The surface we are looking at belongs to bacterial 6,7-dimethyl-8-ribityllumazine synthase, an enzyme of riboflavin biosynthesis. It combines a helical stretch rich in charged and polar side chains with a neighbouring, largely hydrophobic strand, and our binder is a nanobody that covers both. Every structure and outcome here is a computational prediction, and none comes from an experiment.

Here is the target: MKTENLDINLFQDDYSKKKIVIIDTHWNSEIIKPMVKDCKETLEEYKANVHVLSVPGAYEIPYIVGKYLKYERPYFDAIITMGAIIRGETPHFEIISQSISDSILQANMRGKIPIIFGVLTTNSADQARERASYKGKELALSTLSVLDIVFDG

And here is the starting nanobody: EVQLLESGGGEVQPGGSLRLSCAASGFTFSSNLMSWYRQAPGKQREWVSVITTDGSTDYAESVKGRFTISRDNAKNTLYLQMSSLRAEDTAVYYCTSRPAAPGFAFDGGQYWGQGTLVTVKP

Folding the sequences together gives this model.
């Protein structure tokens, strides 16, 4: 058996009991759409139940994440965030990039469900296009790998 | 230290072919994503192609069907086979490398070669 190129070894091949939401953005959607498609298709190859919710921009992602985490037992088993923040599109690139990253990290530390950070932050649109060409599959496999982690004694 | 050394550039007629090579050292080649970028005079640097550690490839629309990226992990070498070259392909071509990391939540940096010039004569 050939070793996976991303060092991800999944313990299962059937995730039909898992519900996963991808939160993507309208802003930079031409860059994001191929990544979302790859992610969704990869998750569905492993039989996961995938939902896609679109928000206007990356700044709305933490709001939606917060709403999904408000309940004691979230409906989704994992959240995958997807967006792009490109230097030069906003004069506050560093601040916005840091703020989104910190918000998702804090939500993740609540420990309710894994929240996968797929918001691209790049110096150019072309770097974002490059990352989007392969990132979707990687985010999907990373999500399933995290869901494989068993916490018991 | 990381080194990326491009070669194979030169002058070519429209419709011609060139094969670029990038010799890599200073890192575990098989664990890195490898890409080609190019920069034409007076233009922004643009992405051309990427090859992942499992051999999956993708291309910018402007080169799709004409360029083929490949890698030889035994020789630590990245290649770009360019066919049906056009004047618009005239640029300095850069080899780049990034560590493969599932989820890519944190960028491990992107290493750049010095570049090799490709000139497609009118």
């Amino acid at each position: 058996m050939k070793t996976e190129n991303l060092d991800i070894n999944l313990f299962q091949d059937d995730y039909s009991k898992k519900k996963i939401v991808i939160i993507d953005t309208h802003w930079n959607s031409e860059i994001i759409k191929p990544m979302v498609k790859d992610c969704k298709e990869t998750l569905e190859e492993y039989k996961a139940n995938v939902h896609v919710l679109s928000v206007p921009g990356a700044y709305e992602i933490p709001y939606i994440v917060g709403k999904y985490l408000k309940y004691e037992r979230p409906y989704f088993d994992a959240i995958i965030t997807m967006g792009a923040i490109i230097r030069g599109e906003t004069p506050h690139f560093e601040i916005i990039s840091q703020s989104i990253s910190d918000s998702i990290l804090q939500a993740n530390m609540r420990g309710k469900i894994p929240i996968i950070f797929g918001v691209l932050t790049t110096n150019s649109a072309d770097q974002a296009r490059e990352r989007a060409s392969y990132k979707g599959k990687e985010l999907a496999l990373s999500t399933l790998s995290v869901l494989d982690i068993v916490f018991d004694g | 230290e990381v080194q990326l050394l491009e070669s194979g550039g030169g002058e070519v007629q429209p419709g011609g072919s060139l094969r670029l090579s990038c010799a890599a050292s200073g890192f575990t080649f098989s664990s890195n994503l490898m890409s080609w970028y190019r920069q034409a005079p007076g233009k922004q640097r643009e992405w051309v192609s990427v090859i992942t550690t499992d051999g999956s490839t993708d291309y910018a629309e402007s080169v799709k069907g004409r360029f083929t990226i490949s890698r030889d992990n035994a020789k630590n070498t990245l290649y770009l086979q360019m066919s049906s070259l056009r004047a618009e392909d005239t640029a300095v071509y850069y080899c780049t490398s990034r560590p493969a990391a599932p989820g890519f939540a944190f960028d491990g940096g992107q290493y750049w070669g010095q570049g090799t010039l490709v000139t497609v004569k009118p």

Residues are numbered sequentially along each chain, without an antibody numbering scheme. Each candidate is built on the best design so far, which I call the template, and is compared with it.

We begin with two mutations in the binder's CDR3 loop, arginine 98 to tyrosine and alanine 100 to serine. Arg98 hydrogen-bonds to the target's Tyr134 and lies against its similarly charged Arg131, while Ala100 grazes target Leu6. In our computational screen, the pair is predicted to weaken binding. The candidate cannot be placed reliably on the target, so contacts cannot tell us which mutation is responsible.

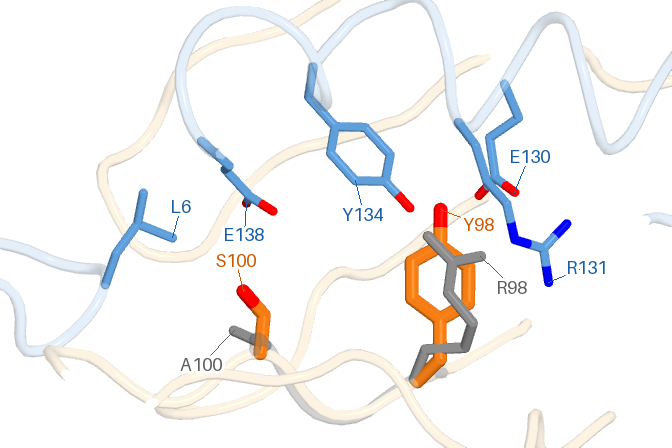
Arginine 98 to tyrosine and alanine 100 to serine, overlaid on the template's pose, with old side chains gray, new ones orange, and target residues including Leu6, Arg131 and Tyr134 blue. Each close-up shows one of several predicted models, with close polar atoms joined by dashes; a bond that most other predictions lack is treated as absent in the text.

The next candidate pairs arginine 98 to tyrosine with phenylalanine 104 to serine, at a CDR3 position whose backbone hydrogen-bonds to target Lys135. In silico, this should lower affinity. Again, there is no dependable structure to explain why.

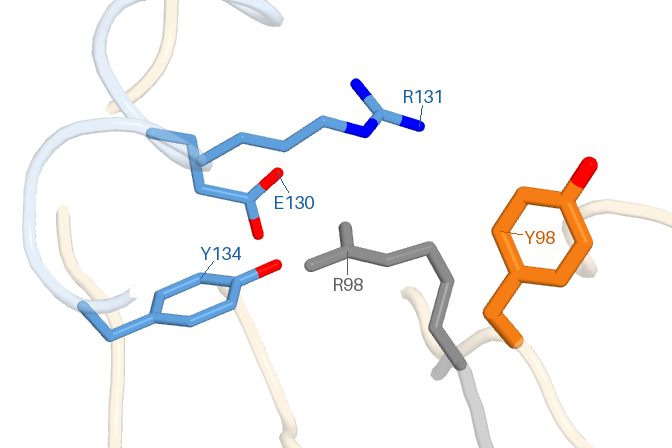
Arginine 98 to tyrosine, overlaid on the template's pose near target Glu130, Arg131 and Tyr134.

Now take arginine 98 to phenylalanine with glycine 103 to aspartate. That CDR3 glycine only brushes target Glu138, Leu139 and Ser142. In the model, this variant looks like a worse binder than the template. Its placement is uncertain, so repulsion between the aspartate and Glu138 is only a guess.

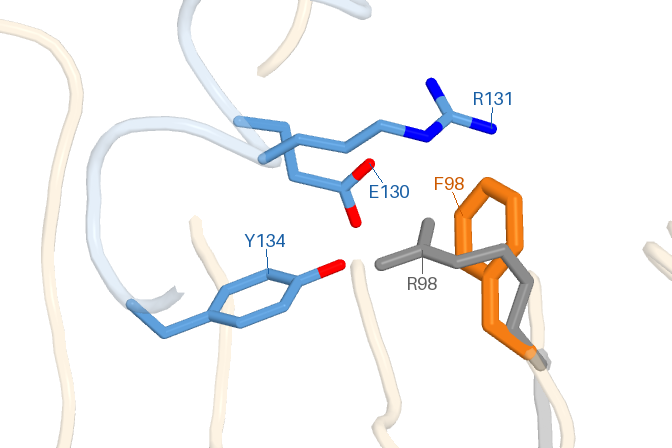
Arginine 98 to phenylalanine, overlaid on the template's pose near target Glu130, Arg131 and Tyr134.

Over in CDR2, we have aspartate 58 to asparagine, where the aspartate rests against target Ser133. The prediction is that this may render the binder far more potent at binding, and it becomes the template. Asn58 keeps that contact and adds a hydrogen bond to the Ser133 backbone, although binder Pro102 leaves target Leu6. An amide can donate a hydrogen bond to a backbone carbonyl and a carboxylate cannot, which plausibly explains the gain.

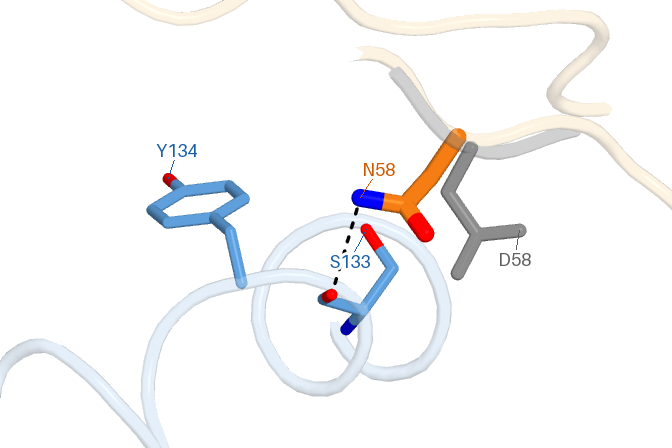
Aspartate 58 to asparagine, beside target Ser133 and Tyr134.

At the same position, asparagine 58 to leucine replaces the amide bonded to target Ser133 with a hydrocarbon of similar size. Our screen predicts much weaker binding, so Asn58 stays. No reliable pose emerges, but leucine cannot donate that bond either, which suggests that size alone is not enough.

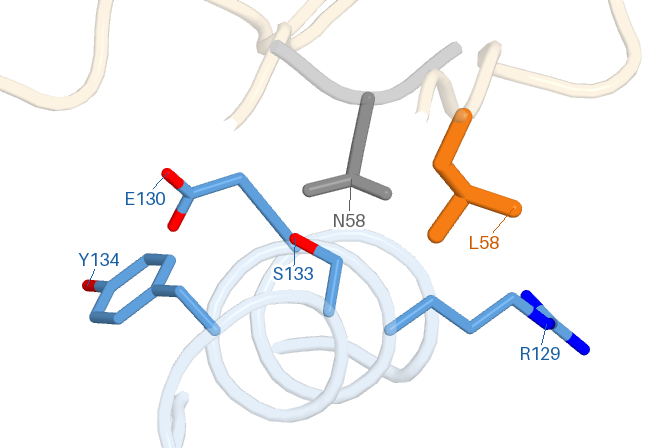
Asparagine 58 to leucine, with target Arg129, Glu130, Ser133 and Tyr134.

Next comes phenylalanine 104 to serine by itself. In the current template, the ring leans on target Phe117. In silico, the mutation should raise affinity, and we carry it forward. The Ser104 backbone hydrogen-bonds to target Lys135, while binder Ala105 settles against Phe117 and bonds to it, backbone to backbone. Removing the ring probably lets the loop lie closer to the strand.

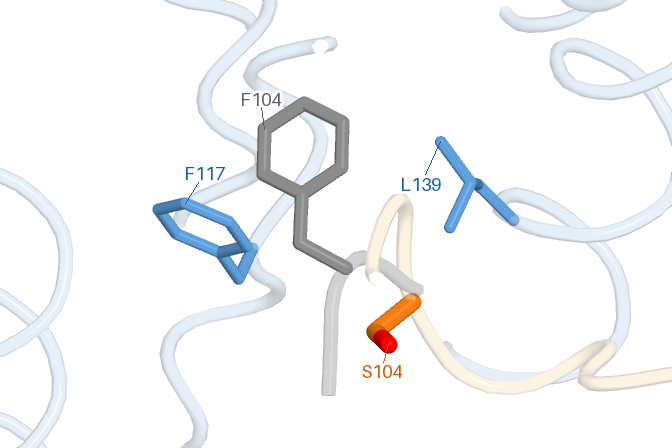
Phenylalanine 104 to serine near target Phe117 and Leu139, with the old binder overlaid on the new pose.

What about arginine 98 to tyrosine alone? The arginine now has a salt bridge to target Glu130, besides touching Arg131 and Tyr134. This variant looks like a worse binder than the template in the calculation. Tyr98 contacts all three and hydrogen-bonds to Glu130 and Tyr134, but in these surroundings that apparently does not repay the lost salt bridge.

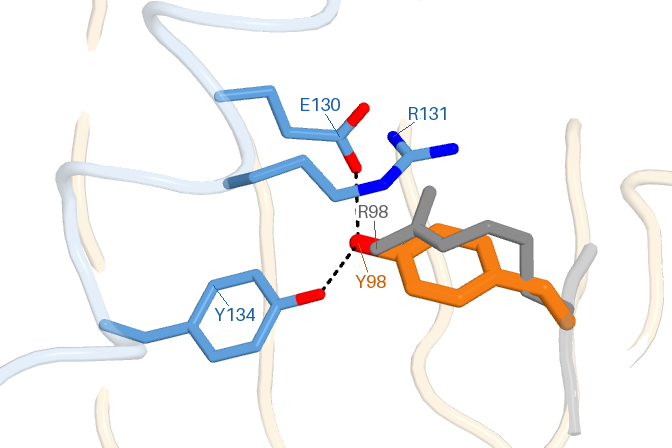
Arginine 98 to tyrosine, among target Glu130, Arg131 and Tyr134.

Glycine 103 to arginine puts a long side chain where the binder skims target Ile116, Leu139 and Ser142. By prediction, it may leave the binder less potent at binding. Arg103 presses against Ser142, but binder Ala105 loses its backbone bond to target Phe117 and its packing on Phe117 and Val119. The added bulk seems to lift the loop off the strand.

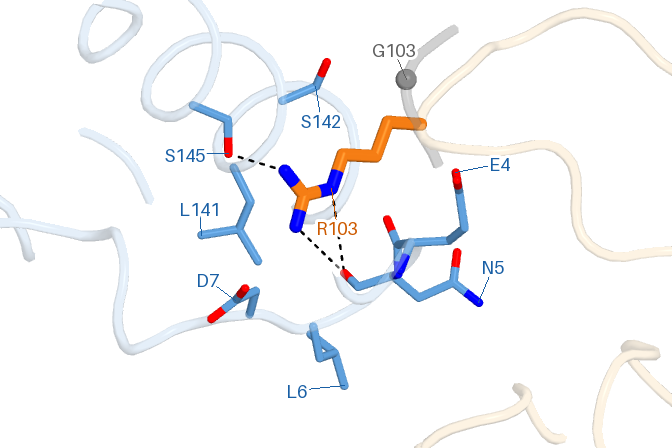
Glycine 103 to arginine, with target residues including Leu6, Leu141, Ser142 and Ser145.

Another candidate combines glycine 103 to leucine with serine 104 to glutamine, changing the same glycine and the neighbour whose backbone holds target Lys135. In our screen, this is predicted to weaken binding. Gln104 keeps that bond and Leu103 meets target Ser142, yet binder Ala105 again loses its bond to the strand. Crowding at 103 would fit, though we cannot separate the two mutations.

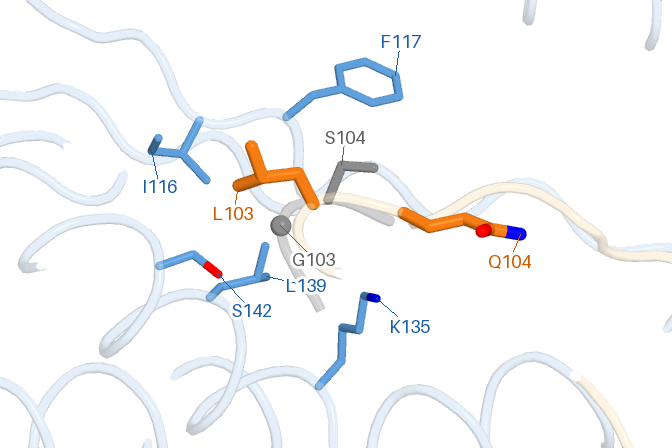
Glycine 103 to leucine and serine 104 to glutamine, near target Phe117, Lys135 and Ser142.

Now consider leucine 33 to valine, in CDR1, together with arginine 98 to tyrosine. Both old residues touch target Tyr134, and the arginine bridges to Glu130. In silico, the pair should raise affinity, and both mutations enter the template. Val33 still touches Tyr134, Tyr98 hydrogen-bonds to Glu130 and Tyr134, and binder Gln110 gains a bond to Glu130. Remember that Tyr98 alone fares worse on the same template, so the valine makes the difference, perhaps by leaving room for the new ring. We have no candidate with valine alone.

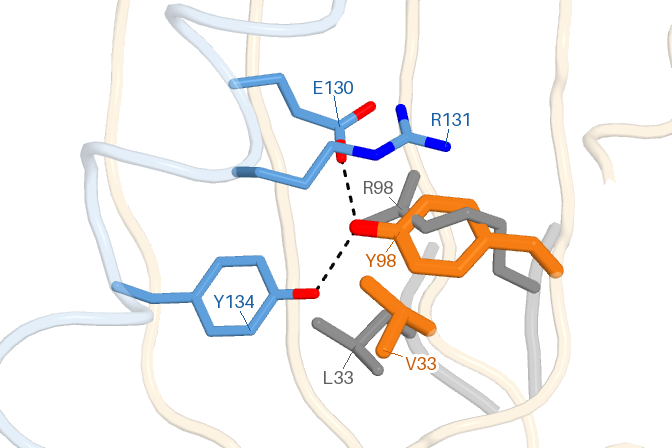
Leucine 33 to valine and arginine 98 to tyrosine, with target Glu130, Arg131 and Tyr134.

Alanine 100 to serine changes a residue that now has no steady contact with the target. In the model, this variant looks neither better nor worse than the template, so alanine stays. Ser100 hydrogen-bonds to target Lys135 while binder Gln110 loses its bond to target Glu130, and the two effects may cancel.

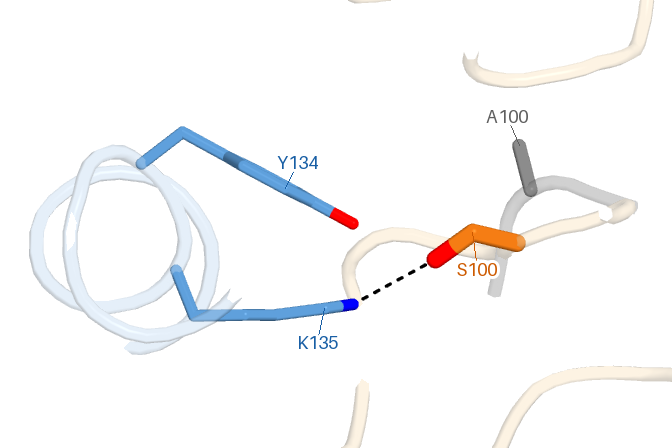
Alanine 100 to serine, near target Tyr134 and Lys135.

Further along CDR3 is alanine 105 to arginine. The alanine lies along target Phe117, Gly118, Val119 and Leu120, with its backbone bonded to Phe117. The calculation says this may render the binder far less potent at binding. Of those contacts, Arg105 retains only the packing against Phe117, and binder Tyr98 loses hold of target Glu130. The site probably cannot accommodate so large a charged side chain.

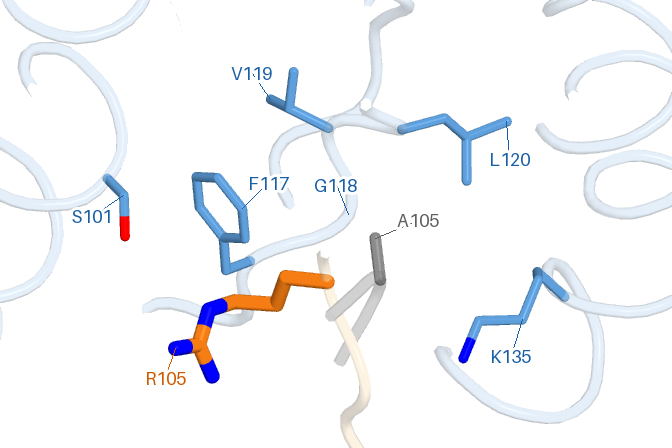
Alanine 105 to arginine, with target Ser101, Phe117 through Leu120, and Lys135.

Back in CDR1, serine 35 to asparagine enlarges a residue that hydrogen-bonds to target Glu130. Our screen predicts weaker binding. Asn35 still bonds to the glutamate, but binder Tyr37 and Gln110 no longer do, so the larger amide appears to disturb a shared network.

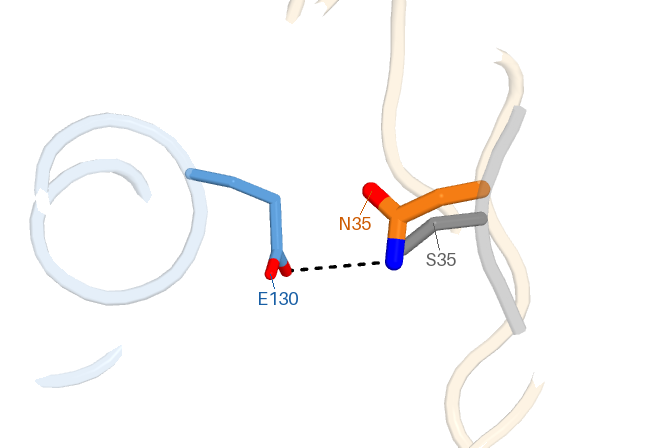
Serine 35 to asparagine, beside target Glu130.

In CDR2, valine 50 to arginine replaces a compact side chain seated against target Glu130 and Tyr134. In silico, this should lower affinity sharply. Arg50 keeps both contacts and adds hydrogen bonds to target Ser133. However, in the binder's framework, Tyr37 loses its packing with target Gln127, and Trp47 with target Arg129 and Ser133. The arginine likely wedges the framework away from the helix.

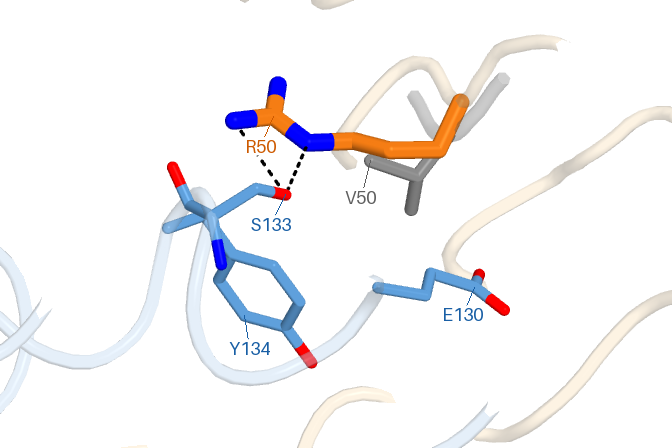
Valine 50 to arginine, with target Glu130, Ser133 and Tyr134.

Glutamine 110 to glutamate adds a charge where CDR3 hydrogen-bonds to target Gln127, Glu130 and Arg131. As modelled, the variant looks about as good a binder as the template, which we keep. Glu110 forms a salt bridge with Arg131, but neither it nor binder Tyr37 now bonds to Glu130, which may make an even trade.

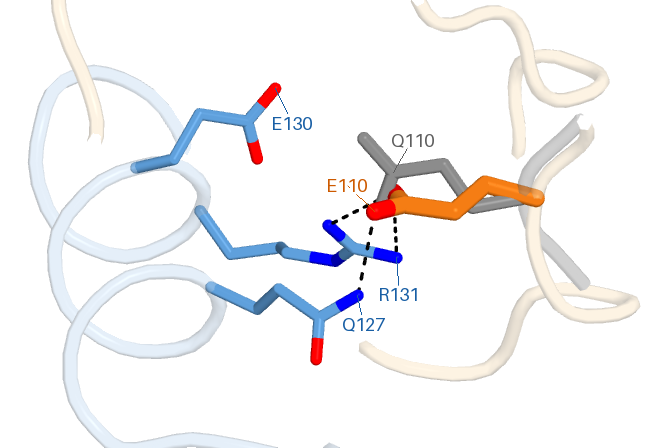
Glutamine 110 to glutamate, with target Gln127, Glu130 and Arg131.

Threonine 53 to isoleucine alters a CDR2 residue with no lasting target contact in this template. The binder is expected to remain about equally potent at binding, and threonine stays. Isoleucine finds no steady partner either, which presumably explains the indifference.

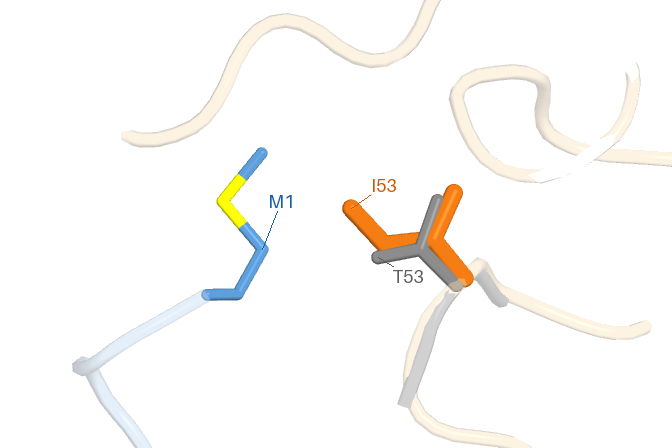
Threonine 53 to isoleucine, with target Met1.

The best design of the series therefore carries Val33, Asn58, Tyr98 and Ser104. It is predicted to bind far better than the starting nanobody, and its interface is modelled with confidence.

Here is its sequence: EVQLLESGGGEVQPGGSLRLSCAASGFTFSSNVMSWYRQAPGKQREWVSVITTDGSTNYAESVKGRFTISRDNAKNTLYLQMSSLRAEDTAVYYCTSYPAAPGSAFDGGQYWGQGTLVTVKP

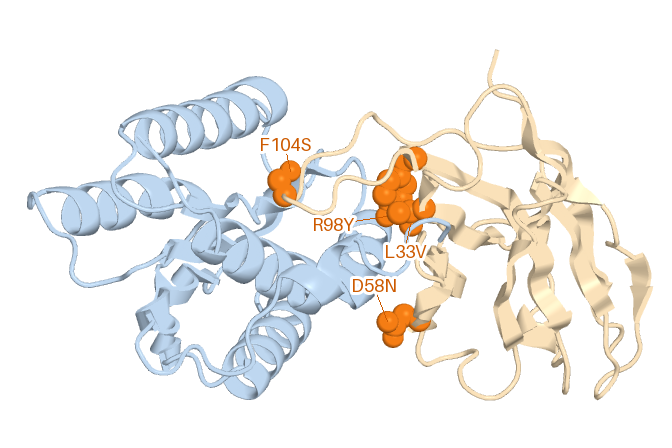
The whole final complex, with the target pale blue, the binder pale orange, and side chains that differ from the start as orange spheres.

So what does this target want from a binder? Along the helix, the predictions favor a hydrogen-bond donor, Asn58, facing the backbone of target Ser133. They favor the binder's Ser35, Tyr37, Tyr98 and Gln110 sharing target Glu130, with Tyr98 preferred only alongside the smaller Val33. Compact Val50 and aromatic Trp47 supply the binder's packing, and its Asp107 pairs with target Arg131.

Along the strand, they favor small CDR3 residues, Gly103, Ser104 and Ala105, which seem to let the loop's backbone meet target Phe117. What they disfavor is aspartate or leucine at binder position 58, and extra bulk at 35, 50, 103 or 105, where a new contact can come at the cost of those its neighbours already make.